# Side-chain replacements in a nanobody against a ComF family protein

The target, a ComF family protein from Reichenbachiella (possibly a single domain): MTNYHLINPNPLETALSGYITISRAHAYLKYNKKGTAQKLLHQLKYGGSKKVGLILGKWMARDLKSDLEASQIDYIVPVPLYRTRSRKRGYNQSMEIARGLSETLAIPIASEVIKRIRMYKSQAQKSRLDRLNSDQSEYKVIDKAMIEGKHILLVDDVITTGATIGAVSRELLLVGEVAKLSIACLATGK

The starting nanobody: QVQLQESGGGLVQPGGSLRLSCAASGFAVSSRPMRWYRQAPGEEREFVAFIFPDDGDTNYADSVKGRFTISRDNGKNTLYLQMNSLKPEDTAVYFCVAWSGDGKLSWGQGTQVTVSS

Predicted complex (target, then binder):
């Protein structure tokens, strides 16, 4: 477990400041290849357990309860899961984490305010996108009225490169016009 | 169903005290996080105080820290806000709030607090 909620700036905040303007960022676990964090994340992904995401969300919320800015959060927003036409890709792990945070902190979830709208399915499409932009996915605010001027806690399960959290954050800040953005994840590489 | 009923508001002089009550039904006050919010005329709702379930840890907005105390009486299933050293800027409708399931909150109807000479 990290103590990132006690450090300002912490390593996650330092890493993200080159991509986005954020208020606070927290990671519950530090990811490493041999550690407990890898085993827990594997259980979350392949164990099919909503309970693991919910429980870890509740435990992470206890770190956040002492952070003054956490008391000022208006909505928890999970990073959206992409749905394909052929079938659902599974449950949203970020949503389960958000539920644990919401239940513990008494902060509502706004899960229908941003969606993932594009996924390239072929190498030809990927090559063209690589020339224009390294991000193959787009996110779109679909309920600006709910989040405009608000303090949002954006939640993901793992932050590695920061590409996904960066793309979602830019859409929330620029199109959604949120007033403050904080970040929480179960695990980060740094 | 989660239901919340605030009471105890009123008119008070600056420097005075009030205690707000929030009677809860449909859940135990010890089992869920609960909050007080307030809203002055023409303003957005503002966080005031938070009480964490089970261990009872608390957090406060800077504007009320040291003057307000959130607490609960589990036997009466009631949340309280003790407000001391009241100032005119504390004038607002005060709301009791609890988590009500599936990422949503339940709000009481509010109780008016007016601080004026």
């Amino acid at each position: 477990m990290t103590n990132y909620h006690l450090i300002n700036p912490n390593p996650l905040e330092t890493a993200l400041s080159g991509y986005i303007t954020i208020s606070r960022a927290h990671a519950y676990l530090k990811y490493n290849k041999k550690g407990t964090a890898q085993k827990l994340l594997h259980q979350l992904k392949y164990g099919g357990s909503k309970k693991v995401g919910l429980i870890l969300g509740k435990w992470m919320a206890r770190d956040l309860k002492s952070d003054l800015e956490a008391s000022q959060i208006d909505y928890i927003v999970p990073v959206p899961l992409y749905r394909t036409r052929s079938r659902k890709r599974g449950y949203n792990q970020s949503m389960e984490i958000a539920r644990g945070l919401s239940e513990t902190l008494a902060i509502p979830i706004a899960s229908e305010v941003i969606k993932r709208i594009r996924m390239y399915k072929s190498q030809a499409q990927k090559s063209r996108l690589d020339r224009l932009n390294s991000d193959q996915s787009e996110y779109k605010v679909i309920d600006k009225a709910m989040i405009e001027g608000k303090h949002i806690l954006l939640v993901d399960d793992v932050i590695t490169t920061g590409a996904t959290i960066g793309a979602v954050s830019r859409e929330l800040l620029l199109v959604g016009e949120v007033a403050k953005l904080s970040i929480a994840c179960l695990a980060t590489g740094k | 169903q989660v239901q919340l009923q605030e009471s105890g508001g009123g008119l008070v002089q600056p420097g005075g005290s009030l205690r707000l009550s929030c009677a809860a039904s449909g859940f135990a006050v010890s089992s869920r996080p609960m909050r007080w919010y307030r809203q002055a005329p023409g303003e957005e709702r503002e966080f005031v105080a938070f009480i964490f379930p089970d261990d009872g840890d608390t957090n406060y907005a800077d504007s009320v820290k040291g003057r307000f105390t959130i607490s609960r009486d589990n036997g009466k299933n009631t949340l309280y806000l003790q407000m001391n050293s009241l100032k005119p800027e504390d004038t607002a409708v005060y709301f009791c709030v609890a988590w009500s399931g599936d990422g949503k909150l339940s709000w009481g109807q509010g109780t008016q607090v007016t601080v004026s000479s």

The site comprised Lys65 on a target helix, a helical stretch from Arg99 to Leu105, and the loop from Ala106 to Ile109. The binder's CDR1 lay against Thr104, Leu105 and Ala106, CDR2 surrounded Lys65, and CDR3 ran beside the second stretch and the loop. At the margins, the framework reached target Ser71, Gln72 and Lys150.

All structures and outcomes here were computed, not measured. Numbering is sequential along each chain, not by an antibody scheme. Each mutant was made from the best design so far, called the template, and compared with it.

## Proline 33 to alanine

With proline 33 changed to alanine in CDR1, the predicted interface was better than the template's. Proline had rested on target Thr104, Leu105 and Ala106. Alanine kept only the last two, and binder Asn59 lost its hydrogen bond to the Lys65 backbone. These losses did not explain the gain, though a smaller, less rigid residue may have fitted more easily. This mutant became the template.

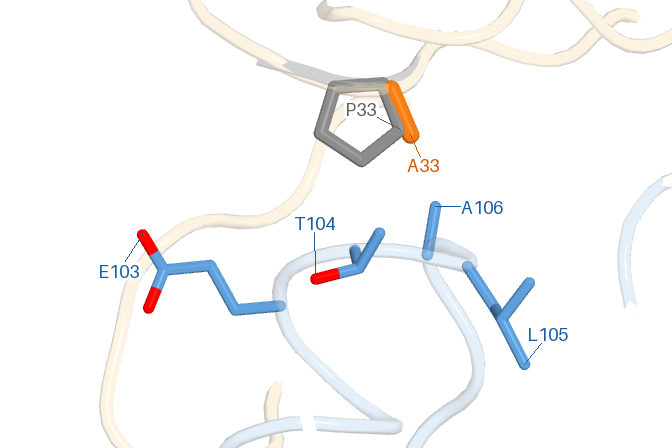
Proline 33 to alanine beside target Glu103 to Ala106, with the old side chain gray, the new one orange and target residues blue. In every panel, a dashed line is a polar contact in that particular model; the discussion ignores those that don't recur across predictions.

## Phenylalanine 52 to asparagine, proline 53 to arginine, aspartate 57 to tyrosine

When CDR2 received phenylalanine 52 to asparagine, proline 53 to arginine and aspartate 57 to tyrosine, predicted affinity decreased sharply. No reliable binding mode emerged. Phe52 had lain against target Arg62, Lys65 and Thr104, Pro53 had grazed Thr104, and Asp57 had paired with Lys65. Removing a ring and an acid while adding positive charge probably suited this basic patch poorly, but the effects could not be separated.

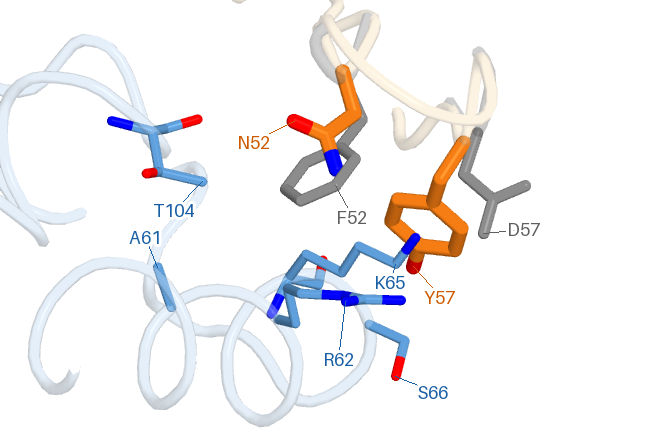
Phenylalanine 52 to asparagine and aspartate 57 to tyrosine, laid onto the template's pose near target Arg62, Lys65 and Thr104.

## Arginine 35 to valine

The binder was next modified by arginine 35 to valine, and its computed affinity fell steeply. Arg35 had hydrogen-bonded to the backbone of target Ser71, Leu105 and Ala106, and leaned on Ala106. Valine is short and has no side-chain donors for backbone carbonyls, which plausibly explained why the mutant could not be placed with confidence.

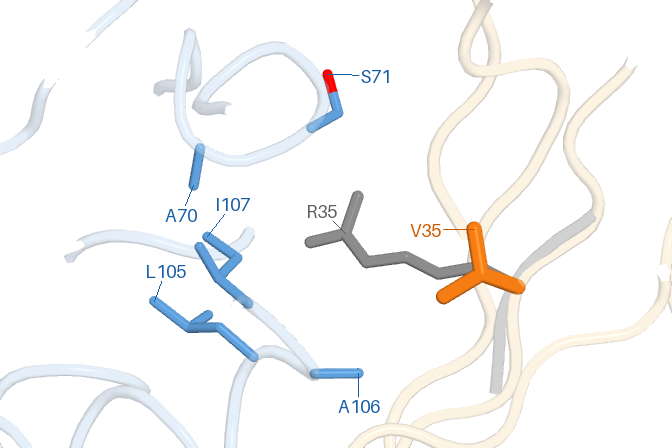
Arginine 35 to valine, laid onto the template's pose beside target Ser71, Leu105 and Ala106.

## Aspartate 102 to phenylalanine

In a word, the prediction for aspartate 102 to phenylalanine was worse. This CDR3 aspartate had only brushed target Arg99 in the template, and phenylalanine found no lasting contact. The replacement may have traded a loose electrostatic attraction for an exposed hydrophobic ring.

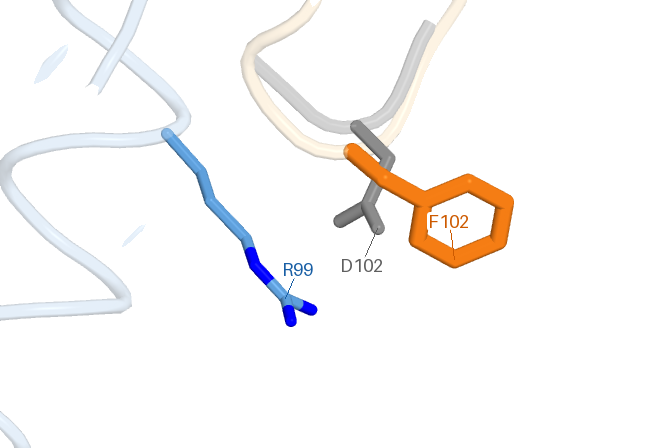
Aspartate 102 to phenylalanine near target Arg99.

## Alanine 33 to glycine, phenylalanine 50 to arginine, aspartate 55 to glutamate

For alanine 33 to glycine, phenylalanine 50 to arginine and aspartate 55 to glutamate, the modelled interface was far worse than the template's. No dependable pose remained. Ala33 had touched target Leu105 and Ala106, Phe50 had covered Leu105, and Asp55 had formed a salt bridge with Lys65. A charge against leucine was a plausible liability, although it was not tested alone.

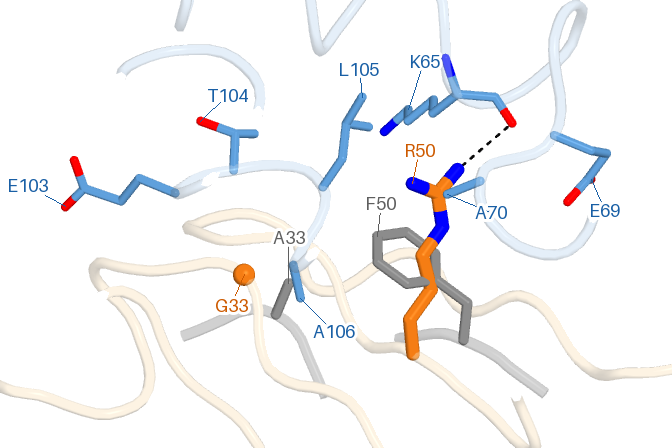
Phenylalanine 50 to arginine and alanine 33 to glycine, with target Lys65 and Glu103 to Ala106.

## Phenylalanine 52 to tyrosine, glycine 103 to phenylalanine, leucine 105 to arginine

With phenylalanine 52 to tyrosine, glycine 103 to phenylalanine and leucine 105 to arginine, expected affinity dropped greatly. The complex could not be modelled reliably. Binder Phe52 had contacted Arg62, Lys65 and Thr104, Gly103 had made a backbone-to-backbone hydrogen bond with Ile109, and binder Leu105 had rested on Ala106 and Pro108. Added bulk or polarity could have disturbed any of these close fits.

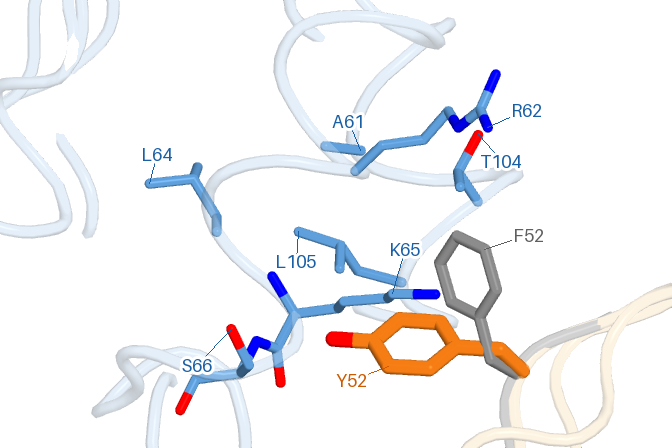
Phenylalanine 52 to tyrosine, laid onto the template's pose among target Arg62, Lys65 and Thr104.

## Aspartate 54 to asparagine

Aspartate 54 to asparagine altered CDR2, and predicted affinity fell a long way, with no convincing pose. Asp54 had made only glancing contact with target Arg62, too little to explain so large a loss. Because asparagine preserves size but removes charge, attraction to the basic helix may have been responsible.

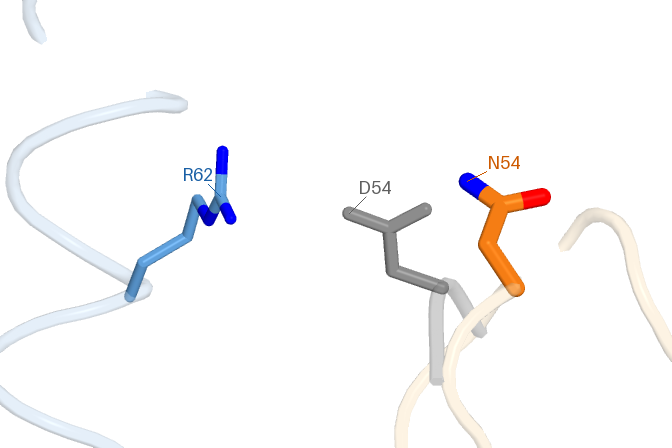
Aspartate 54 to asparagine, laid onto the template's pose near target Arg62.

## Tryptophan 99 to tyrosine

For tryptophan 99 to tyrosine, the one-word computed verdict was better. Both CDR3 rings lay against target Ser102 and Glu103. Tyrosine lacked tryptophan's hydrogen bond to Ser102, while framework Phe47 gained contact with Gln72. The smaller ring may have let the binder settle more comfortably. This mutant became the template.

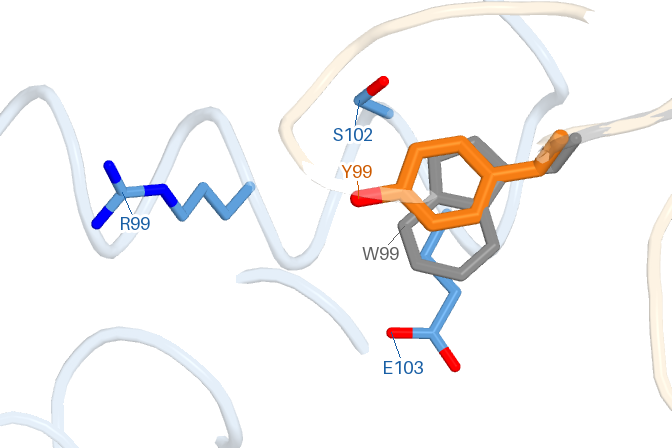
Tryptophan 99 to tyrosine beside target Arg99, Ser102 and Glu103.

## Alanine 33 to leucine, glycine 103 to tyrosine, leucine 105 to tyrosine

The interface predicted for alanine 33 to leucine, glycine 103 to tyrosine and leucine 105 to tyrosine was much worse than the template's. The binder adopted a different pose, giving up these positions' contacts with target Leu105, Ala106, Pro108 and Ile109. Leu33 now skimmed Leu129, Leu132 and Ser134, Tyr103 bonded through its backbone to Asn133 and nestled among nearby residues, and Tyr105 hydrogen-bonded to Ser134 and Asp135. The three larger residues together may not have fitted the original site.

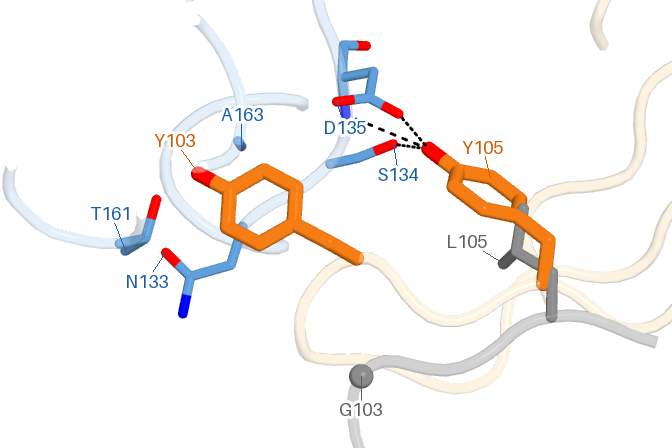
Glycine 103 to tyrosine and leucine 105 to tyrosine near target Asn133, Ser134 and Asp135, with the old binder laid onto the new pose.

## Arginine 32 to lysine, alanine 33 to glycine, serine 100 to alanine

Given arginine 32 to lysine, alanine 33 to glycine and serine 100 to alanine, modelled affinity increased. Arg32 had lacked a stable partner, whereas Lys32 lay against target Glu103 and formed a salt bridge with it. Gly33 exchanged alanine's contacts with Leu105 and Ala106 for a backbone-to-backbone hydrogen bond with Glu103. Position 100 made no consistent contact before or after.

In CDR2, Asp54 gained a salt bridge with Lys58, and Asp55 switched from Lys65 to Arg62. A closer approach to the helix may have allowed these pairings, but no single replacement could be credited. All three passed into the new template.

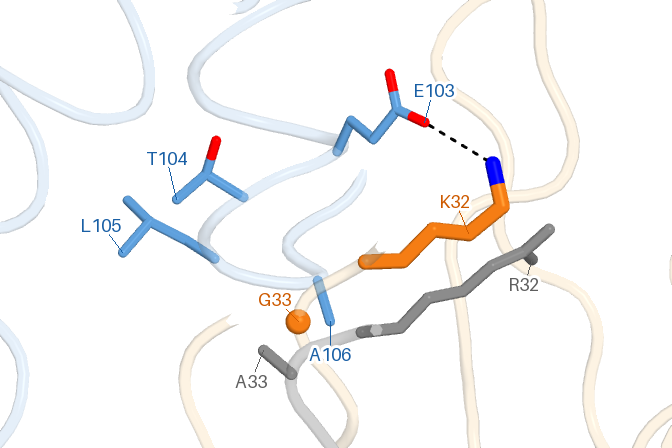
Alanine 33 to glycine and arginine 32 to lysine beside target Glu103 to Ala106.

## Tyrosine 99 to tryptophan

The binder was changed by tyrosine 99 to tryptophan, and its computed affinity plunged. Tyrosine had rested on target Ser102 and Glu103, while the tryptophan mutant had no trustworthy pose. Earlier templates had accommodated tryptophan, so the revised interface perhaps left less room for it.

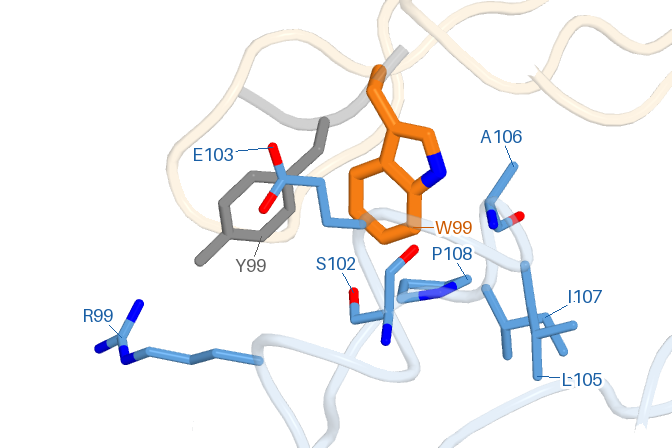
Tyrosine 99 to tryptophan near target Ser102, Glu103 and the Ala106 to Pro108 loop.

## Threonine 58 to tyrosine

Put in a word, threonine 58 to tyrosine was predicted to be neutral. Neither residue at this CDR2 position engaged the target consistently, so the added ring apparently had nothing to grip or obstruct. The template stayed unchanged.

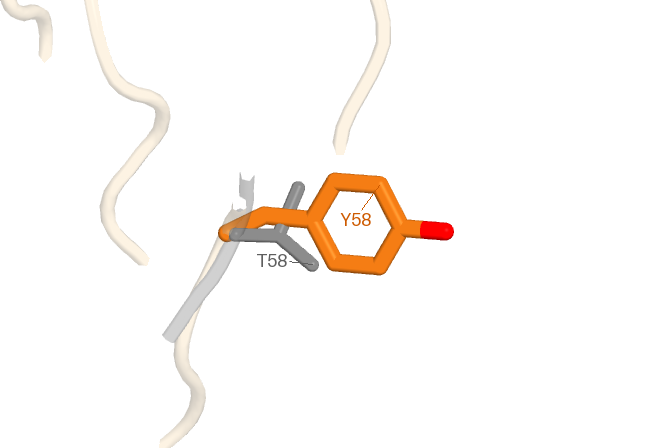
Threonine 58 to tyrosine, with no target residue close enough to be drawn.

## Aspartate 55 to glutamate

For aspartate 55 to glutamate, the computed interface was about equal to the template's. Both acids formed a salt bridge with target Arg62, whose flexible side chain could presumably accommodate either length. Binder Gly33 added a backbone hydrogen bond with Thr104, without evident benefit. Aspartate was retained.

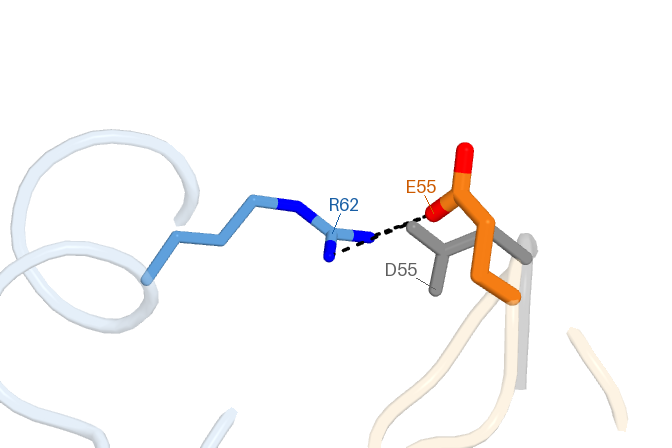
Aspartate 55 to glutamate beside target Arg62.

## Leucine 105 to methionine

When CDR3 received leucine 105 to methionine, expected affinity stayed roughly put. Methionine preserved the contacts with target Ala106 and Pro108 and also reached Ile107. This nonpolar patch seemed to accept either medium-sized hydrophobic residue, and the template kept leucine.

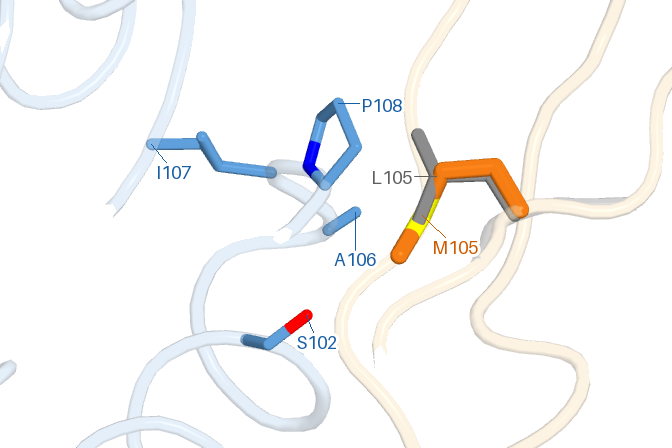
Leucine 105 to methionine against target Ala106, Ile107 and Pro108.

## Arginine 35 to tyrosine, aspartate 54 to asparagine, asparagine 59 to serine

Arginine 35 to tyrosine, aspartate 54 to asparagine and asparagine 59 to serine were introduced together, and predicted affinity fell severely. No credible pose was found. Arg35 had bonded to the backbone of target Leu105 and Ala106, Asp54 had paired with Lys58, and Asn59 had just reached Lys65. The result agreed with the earlier single replacements at 35 and 54, but said little about serine.

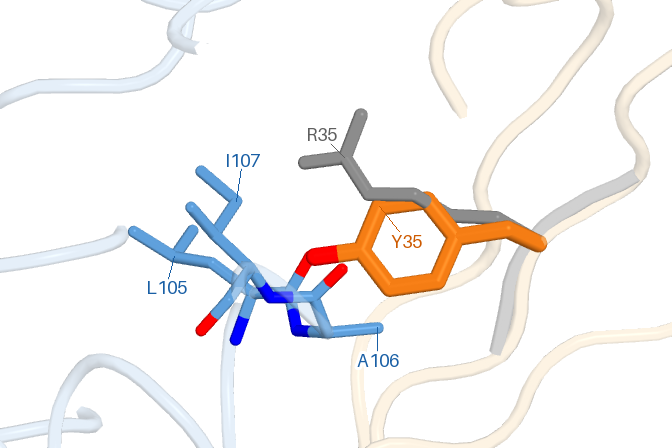
Arginine 35 to tyrosine, laid onto the template's pose beside target Leu105, Ala106 and Ile107.

## Glycine 33 to proline

One word described the modelled effect of glycine 33 to proline: worse. Proline touched target Thr104 and Ala106, but the backbone bond to Glu103 vanished, consistent with proline having no amide hydrogen. Binder Lys32 also lost Glu103, and Phe52 lost Arg62. Regained salt bridges from Asp55 to Lys65 and Asp102 to Arg99 did not compensate.

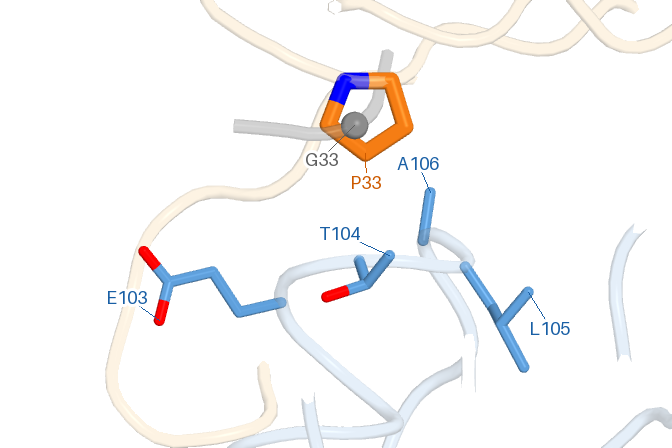
Glycine 33 to proline beside target Glu103 to Ala106.

## Tyrosine 99 to serine

With tyrosine 99 to serine, the predicted interface roughly matched the template's. Serine gave up contact with target Ser102 but touched and hydrogen-bonded to Glu103. Binder Gly33 gained a backbone bond with Thr104, while Lys32 no longer packed against Glu103. An aromatic ring thus appeared dispensable here, although tyrosine remained in the template.

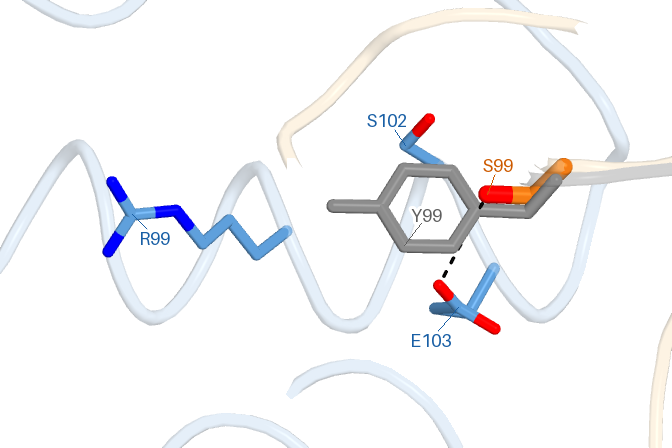
Tyrosine 99 to serine near target Arg99, Ser102 and Glu103.

## Glycine 33 to tyrosine, arginine 35 to proline, phenylalanine 52 to leucine

Under glycine 33 to tyrosine, arginine 35 to proline and phenylalanine 52 to leucine, computed affinity decreased drastically. The binder had no well-defined placement. Gly33 had bonded to target Glu103, Arg35 to the backbone of Leu105 and Ala106, and Phe52 had spanned Ala61, Arg62, Lys65 and Thr104. Crowding at 33, lost donors at 35 and reduced surface at 52 were all possible causes.

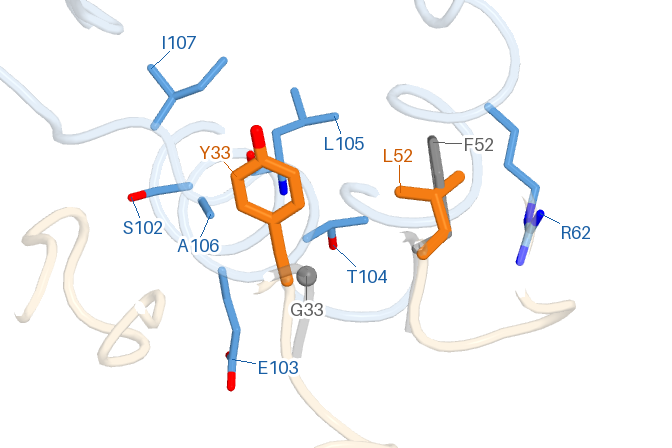
Phenylalanine 52 to leucine and glycine 33 to tyrosine, laid onto the template's pose near target Arg62 and Ser102 to Ile107.

## The best design and what the target wanted

The best design overall: QVQLQESGGGLVQPGGSLRLSCAASGFAVSSKGMRWYRQAPGEEREFVAFIFPDDGDTNYADSVKGRFTISRDNGKNTLYLQMNSLKPEDTAVYFCVAYAGDGKLSWGQGTQVTVSS

It differed from the start by arginine 32 to lysine, proline 33 to glycine, tryptophan 99 to tyrosine and serine 100 to alanine. It was predicted to bind far better, with a confidently modelled interface.

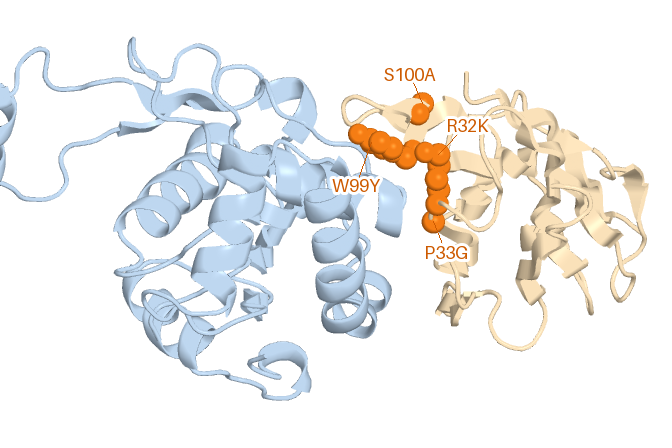
The final complex, with the target pale blue, the binder pale orange and the side chains that differ from the start as orange spheres.

Around target Glu103 to Ala106, the predictions favored a small residue at binder position 33, with glycine accompanied by Lys32 in the best design, and Arg35 bonding to the target backbone. Against the basic helix bearing Lys58, Arg62 and Lys65, they favored acids at binder positions 54, 55 and 57, with the clearest evidence for Asp54 and either acid acceptable at 55. Phe50 and Phe52 supplied nonpolar contact, though neither was replaced alone.

In CDR3, the models favored tyrosine or serine at 99, aspartate over phenylalanine at 102, and leucine or methionine at 105, with Gly103 bonding to target Ile109. They argued against proline at 33, tryptophan at 99, losing Arg35 or neutralizing Asp54, and, less directly, against bulky residues at binder positions 33 and 103.